The binder covers a surface made up of the target's N-terminal tail, rich in proline and basic residues, and the neighbouring helices, which carry both charged and hydrophobic side chains. The target is a hemerythrin-like domain-containing protein from the Bacteroidota/Chlorobiota group, and the binder is an 85-residue minibinder. All structures and effects on binding come from a prediction model and are best read as plausible estimates, not measurements.

Target sequence: MEKPKPIKRHKSLQPLSRDHHYGLLVCWKIRQGLKKGIELYRIKSYTDWFWNSHLEEHFRVEEDFLFPILGNEHEMVKKALAEHRRIKRLFLDEDNIYKTLSLLEEELEKHIRFEERGLFNMIQIVADSSVFSTLENSLEHENYTEDWNDKFWERES

Starting binder sequence: SLEEAFARLSLEELYRLADEAEDEPGEPFEVFEDEDGRYILFSGDRTLSFPTYEEALRAMFVLAAELLRDAEPDSAISRAVLAAL

Predicted starting complex, target first:
Amino acid sequence: MEKPKPIKRHKSLQPLSRDHHYGLLVCWKIRQGLKKGIELYRIKSYTDWFWNSHLEEHFRVEEDFLFPILGNEHEMVKKALAEHRRIKRLFLDEDNIYKTLSLLEEELEKHIRFEERGLFNMIQIVADSSVFSTLENSLEHENYTEDWNDKFWERES
Amino acid sequence: SLEEAFARLSLEELYRLADEAEDEPGEPFEVFEDEDGRYILFSGDRTLSFPTYEEALRAMFVLAAELLRDAEPDSAISRAVLAAL
């Protein structure tokens, strides 16, 4: 049997991939809340907190420091930028909250997978050691802490 | 123990389980290889590092099985636990 090969992630990009892991956890938590019939405002309040506290800054860091490595005319960068605008609209939309949350968990997860499996792989192919050193200095930011009390995704006791 | 159960899987069984579990819904885990050949596991808010892919996978399955214990009895991970115990 051929040994499977996990994706590679350069240490300089790991902080962004960790942010992506937290984003995937948020998508899963939204799905759990919707599946369990949790009051929608509880879920919406959580996603507002996540956007304002973490994801908006994550998008800014990518747009300022990561995407320029390929250039804004690169097709994958154009796609990522369009998805950032779309996801921001979903986070901020307060009409039809159920539909918006359902779209958000699906679209954010697809966006993260595209970045991890497509865009970040392309960046790793293009970048050399000097680019990675610059990224290390530019990509450091505070560790994520989920300072949120209403854990609606957990099993009720 | 779950550690003992997943330690008893052969490499072939371990890789087969990893392939089966990849598409299943559940709390996300991420495993990747860094440029130094270490294997990094993201689990919840934890980051763990292992010298081999097999060690990372076994750790991931232990953590995943603990999360699935009561919720997903038909998952590949749950079935692997039952078969090993």
């Amino acid at each position: 049997m051929e040994k499977p090969k996990p994706i590679k992630r350069h240490k300089s990009l790991q902080p962004l991939s960790r942010d992506h892991h937290y984003g995937l956890l948020v998508c899963w938590k939204i799905r759990q809340g919707l599946k369990k019939g949790i009051e929608l405002y509880r879920i919406k309040s959580y996603t507002d907190w996540f956007w304002n506290s973490h994801l908006e800054e994550h998008f800014r860091v990518e747009e300022d420091f990561l995407f320029p490595i390929l250039g804004n005319e690169h097709e994958m960068v154009k796609k990522a930028l369009a998805e950032h605008r779309r996801i921001k609209r979903l986070f901020l939309d307060e009409d039809n909250i159920y539909k918006t949350l359902s779209l958000l968990e699906e679209e954010l997860e697809k966006h993260i997978r595209f970045e991890e499996r497509g865009l970040f792989n392309m960046i790793q192919i293009v970048a050399d050691s000097s680019v990675f050193s610059t990224l290390e200095n530019s990509l450091e930011h505070e560790n994520y802490t989920e300072d949120w009390n209403d854990k609606f995704w957990e099993r009720e006791s | 123990s779950l550690e003992e159960a997943f330690a008893r899987l052969s490499l072939e069984e371990l890789y087969r389980l990893a392939d089966e579990a990849e598409d299943e819904p559940g709390e996300p885990f991420e495993v990747f290889e860094d440029e130094d050949g270490r294997y990094i596991l993201f689990s919840g808010d934890r980051t763990l590092s292992f010298p081999t892919y097999e060690e990372a996978l076994r750790a991931m399955f232990v953590l995943a099985a603990e999360l699935l214990r009561d919720a997903e009895p038909d998952s590949a991970i749950s079935r692997a636990v039952l078969a090993a115990l």

Mutations are always in the binder, and target residues are labelled as such. Each mutant is compared with the working design, the best one so far.

The first mutant, D34Q, alters a first-strand residue that rests against target K11. Predicted affinity is essentially unchanged. The glutamine hydrogen-bonds to target Q14 while binder D36 loses its salt bridge to target K11, a trade that may cancel out. D34 stays.

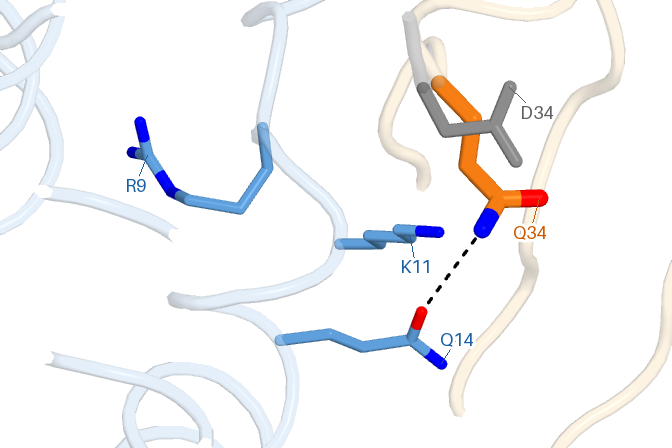
D34Q beside target R9, K11 and Q14, with the old side chain gray, the new one orange and target residues blue. These views use one predicted model apiece and draw its polar contacts as dashes; some don't hold up in repeat predictions, and the text doesn't count them.

Y39I replaces a second-strand tyrosine lying against target P6. The mutant ranks about the same and is not kept. Isoleucine only grazes the proline, so this ring contact seems to contribute little.

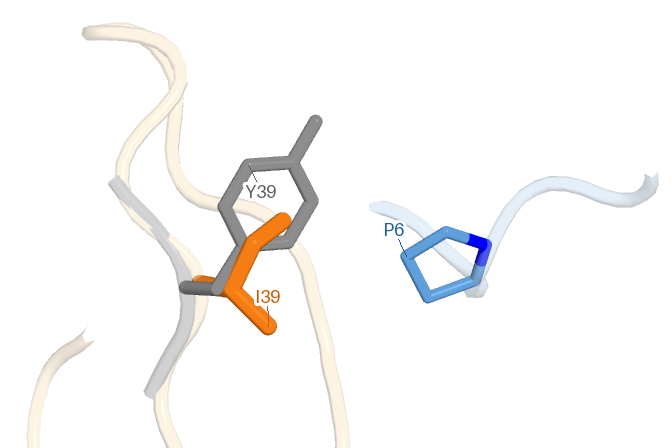
Y39I with target P6.

I40V shortens the next residue, which is in marginal contact with target Q14. Computed binding holds steady. Valine's contact is just as faint, so the missing methyl group probably matters little, and I40 remains.

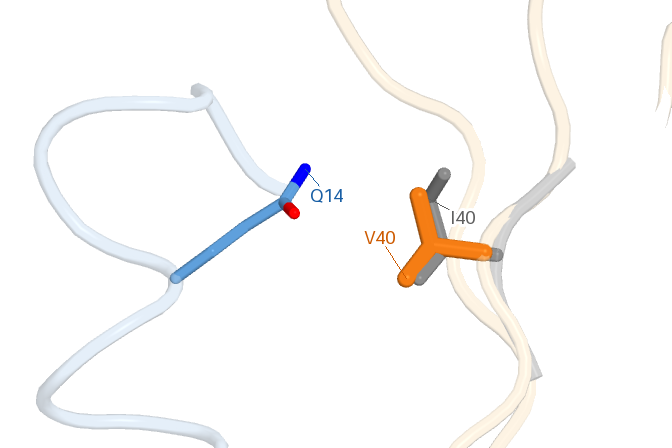
I40V with target Q14.

F32Y adds a hydroxyl to a first-strand ring that packs against target I7, R9 and Q14. Predicted affinity increases, and this mutant becomes the working design. The tyrosine keeps target I7 and R9, exchanges Q14 for S17 and E116, and hydrogen-bonds to E116. The backbone of binder G26 and E27 also forms hydrogen bonds to target E109 and R113, respectively, as E27 leaves target L25 and W28. The gain may reflect this broader reseating rather than the hydroxyl's own bond.

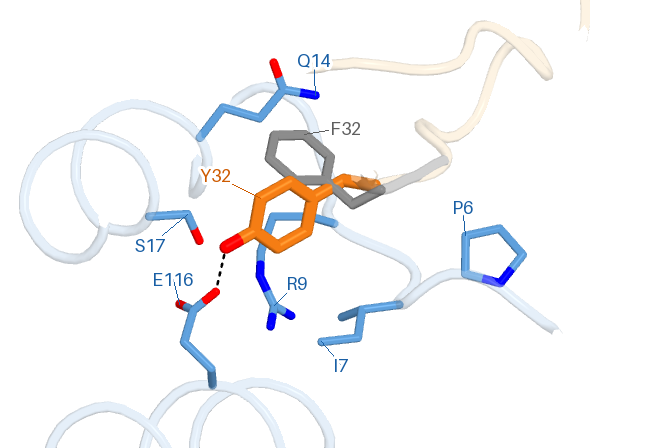
F32Y among target P6, I7, R9, Q14, S17 and E116.

Y15E puts an acid in place of a second-helix tyrosine that contacts target K3 and P4. Computed binding goes down, so Y15 is retained. Glutamate still reaches target K3 but not P4, and the loop's hydrogen bonds to target E109 and R113 disappear. A ring probably suits this stretch of the tail better than a complementary charge does.

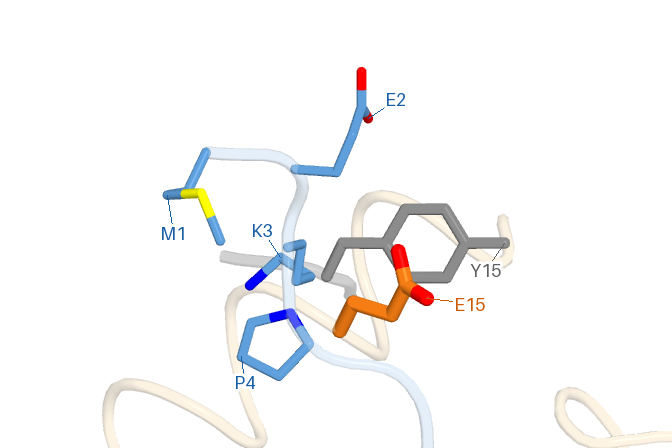
Y15E alongside target M1, E2, K3 and P4.

The next mutant combines A59E and L68Y in the third helix, where A59 has no stable target contact and L68 leans on target W28. It ranks higher, and both mutations enter the working design. E59 also has no lasting contact, whereas Y68 packs against target W28. Binder E72 gains a hydrogen bond to that tryptophan and binder E54 a salt bridge to target K3, although binder R69 now lies near the like-charged target R155. Aromatic packing is a plausible explanation, but neither mutation is tested alone.

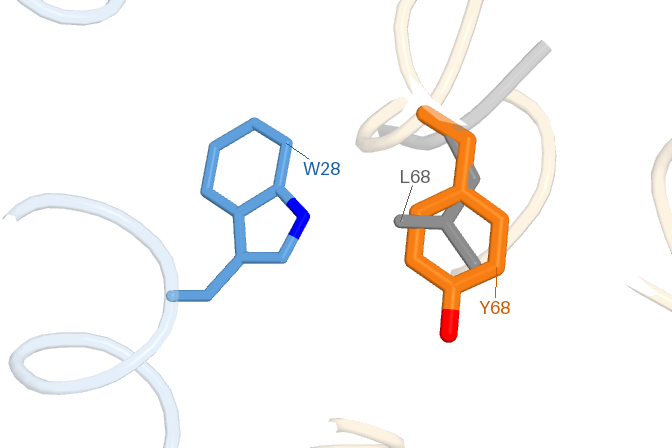
L68Y with target W28.

Y32Q and F42T together remove the ring bound to target I7, R9, S17 and E116 and a second-strand ring lying across target Q14, S17, R18 and H21. Predicted affinity falls sharply, and the pair is discarded. The model cannot place this mutant with confidence, so its contacts are unknown. Smaller polar residues presumably leave the centre of the interface underpacked, though the loss cannot be assigned to either position.

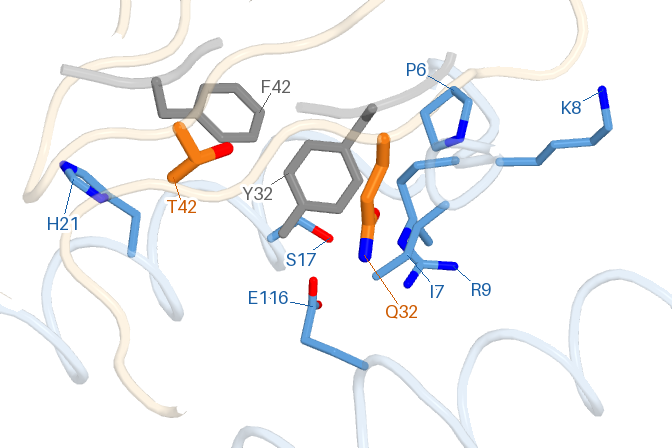
Y32Q and F42T laid onto the earlier design's pose, with target P6, I7, K8, R9, S17, H21 and E116.

E33G strips the side chain from a first-strand residue that touches target P6, forms a salt bridge with target K8 and pairs through its backbone with target I7 and R9. It is predicted to impair binding and is dropped. The backbone pairing survives, but the side-chain contacts go, as does the salt bridge from binder E54 to target K3. Losing an acid beside the basic tail is a likely cost, and glycine may also loosen the strand.

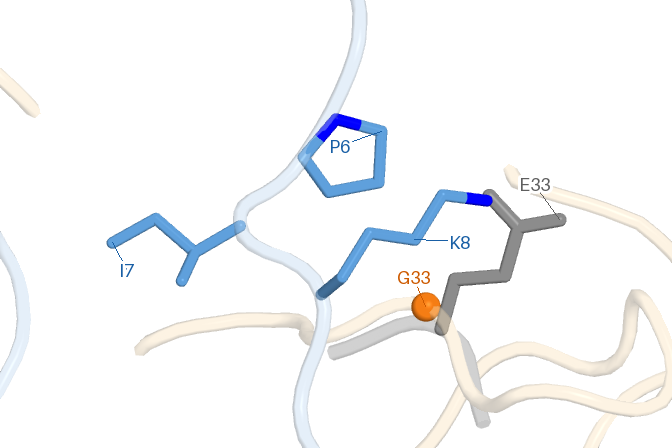
E33G with target P6, I7 and K8.

E27L changes a loop residue whose backbone hydrogen-bonds to target R113. Predicted affinity rises, and the working design takes on L27. Leucine makes the same backbone bond and adds no new contact, so the contacts do not explain the gain.

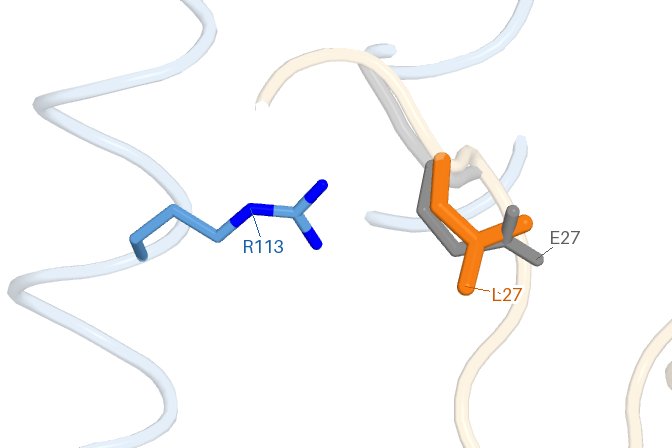
E27L with target R113.

E72F replaces a loop glutamate that hydrogen-bonds to target W28 and Q32 and forms a salt bridge with target K35. The mutant ranks lower, and E72 stays. Phenylalanine merely packs against target K35, and binder Y68 loses contact with target W28. This site appears to need hydrogen-bond acceptors and negative charge, which the ring cannot supply.

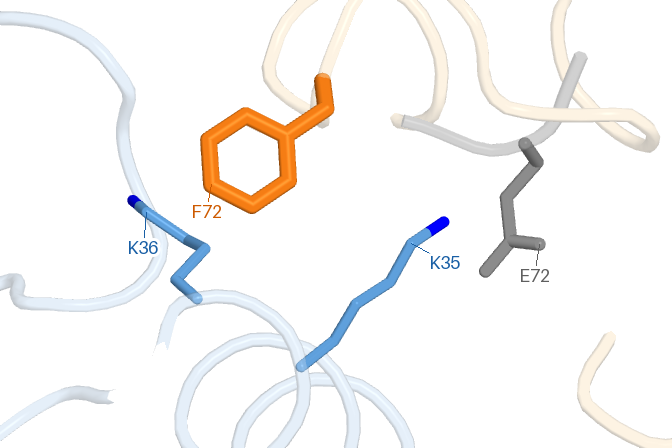
E72F with target K35 and K36, the old binder laid onto the new pose.

E35P is paired with E72H. Binder E35, in the loop after the first strand, packs against and hydrogen-bonds to target H10 and K11, while E72 engages target W28, Q32 and K35. Predicted affinity decreases, and neither mutation is adopted. Proline keeps only the packing against target H10, and histidine hardly reaches target W28. Lost polar contacts at position 72 would agree with E72F, but the proline may also contribute.

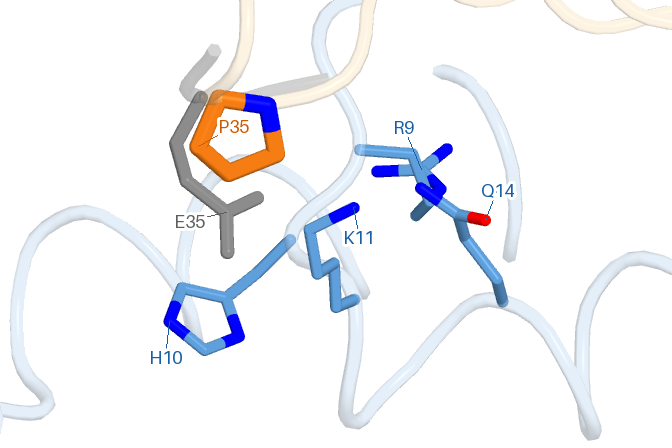
E35P with target R9, H10, K11 and Q14.

Y32F removes the hydroxyl that bonds to target E116, from a ring that also contacts target I7, R9 and S17. Computed binding is about level, and Y32 remains. Phenylalanine preserves all of the packing without the hydrogen bond. In this background the ring's placement seems to matter more than the hydroxyl, which cautions against crediting the earlier gain to that bond.

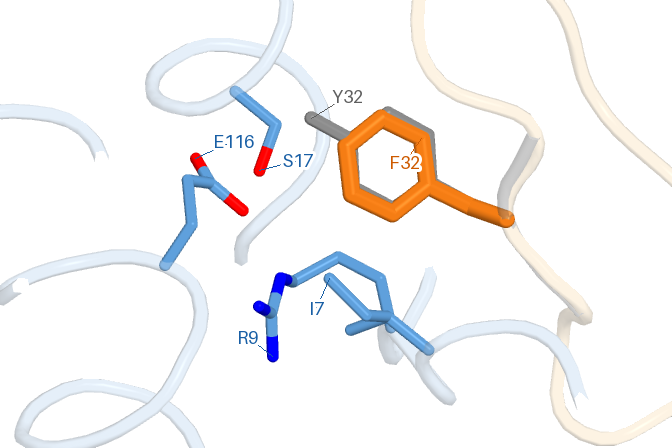
Y32F with target I7, R9, S17 and E116.

L11V and T47Q alter a second-helix residue that brushes target M1 and a third-strand residue that hydrogen-bonds to target R18. The ranking hardly moves, so the pair is set aside. Valine has no persistent contact, and glutamine bonds to target Q14 instead, perhaps an even exchange.

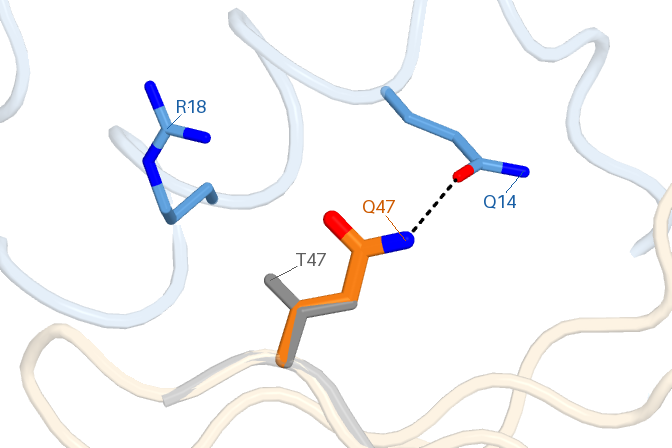
T47Q with target Q14 and R18.

Y53I replaces a third-helix ring that sits against target P4 and P6. Predicted affinity stays much the same, and Y53 is kept. Isoleucine contacts target K3 and P6 while binder L57 picks up target P4, suggesting that aliphatic packing can substitute here.

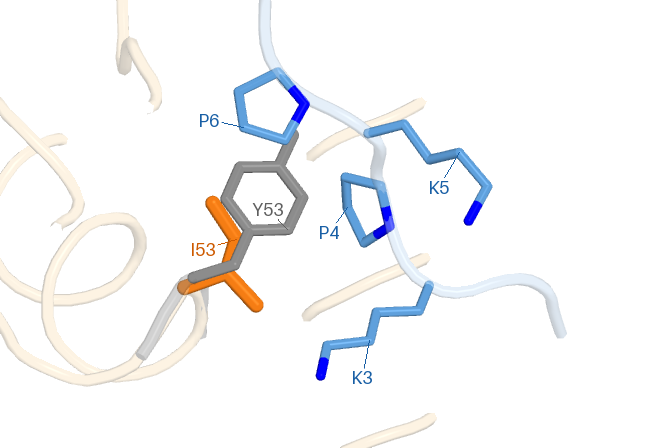
Y53I with target K3, P4, K5 and P6.

E33F puts a ring on the residue that touches target P6 and pairs with the backbone of target I7 and R9. Computed binding goes down, leaving the working design as it is. Phenylalanine retains these contacts, but farther away binder Y68 loses target W28 and binder E72 its salt bridge to target K35. Since glycine also ranks lower, the acid may be what counts, although a salt bridge to target K8 is not consistently modelled.

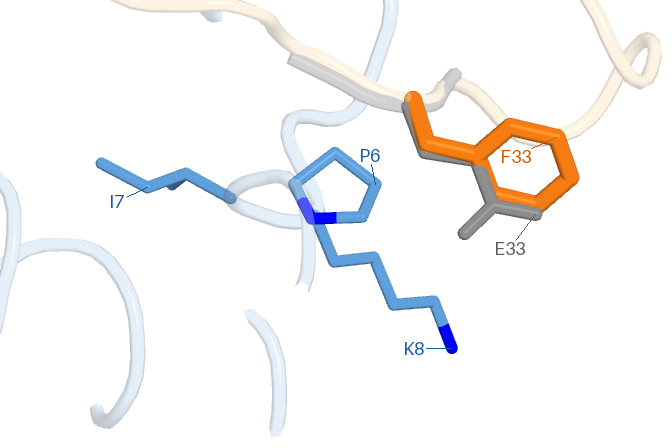
E33F with target P6, I7 and K8.

E30D shortens a loop acid that touches target I7 and forms a salt bridge with target R117, and the accompanying E35Y replaces the glutamate bonded to target H10 and K11. This mutant ranks alongside the working design and is not carried forward. Aspartate keeps its predecessor's contacts and adds a salt bridge to target R113, while tyrosine gives up the hydrogen bonds and packs along target K8, R9 and H10. The effects may offset each other, or both may be small.

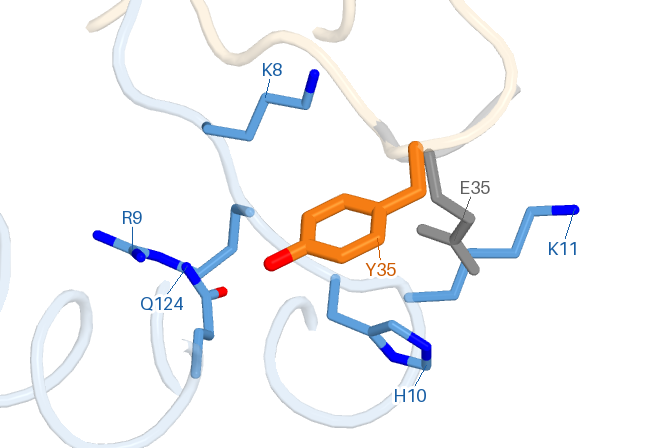
E35Y with target K8, R9, H10, K11 and Q124.

The best design overall carries E27L, F32Y, A59E and L68Y. It ranks far higher than the starting binder, and its interface is predicted with confidence.

Final binder sequence: SLEEAFARLSLEELYRLADEAEDEPGLPFEVYEDEDGRYILFSGDRTLSFPTYEEALREMFVLAAELYRDAEPDSAISRAVLAAL

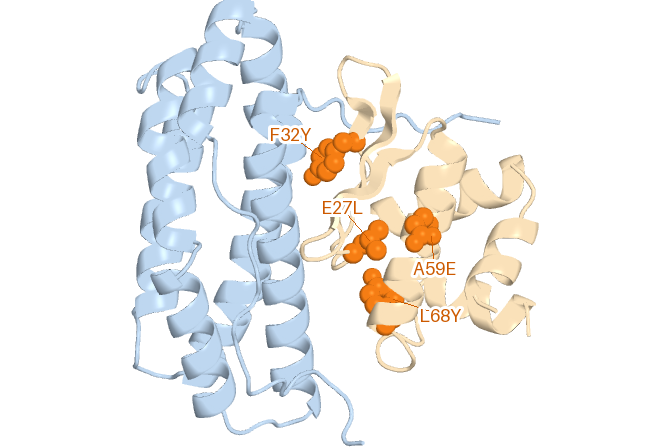
The final complex, with the target pale blue, the binder pale orange and side chains that differ from the start as orange spheres.

For this target, the predictions favor a binder strand that pairs with the backbone of target I7 and R9, with glutamate at binder position 33 beside the basic tail. They favor aromatic rings at binder positions 32 and 42, covering target I7, R9, S17, H21 and E116, though F42 is never varied alone. Binder Y15 suits target K3 and P4, and binder E72 suits target W28, Q32 and K35. Leucine is preferred to glutamate at binder position 27 for reasons the contacts leave open, and Y68 against target W28 is supported only together with E59. Binder positions 34, 39, 40 and 53 tolerate the substitutions tried. The changes to avoid are an acid at binder position 15, glycine or phenylalanine at 33, loss of the acid at 72 and, above all, small polar residues in place of both central rings.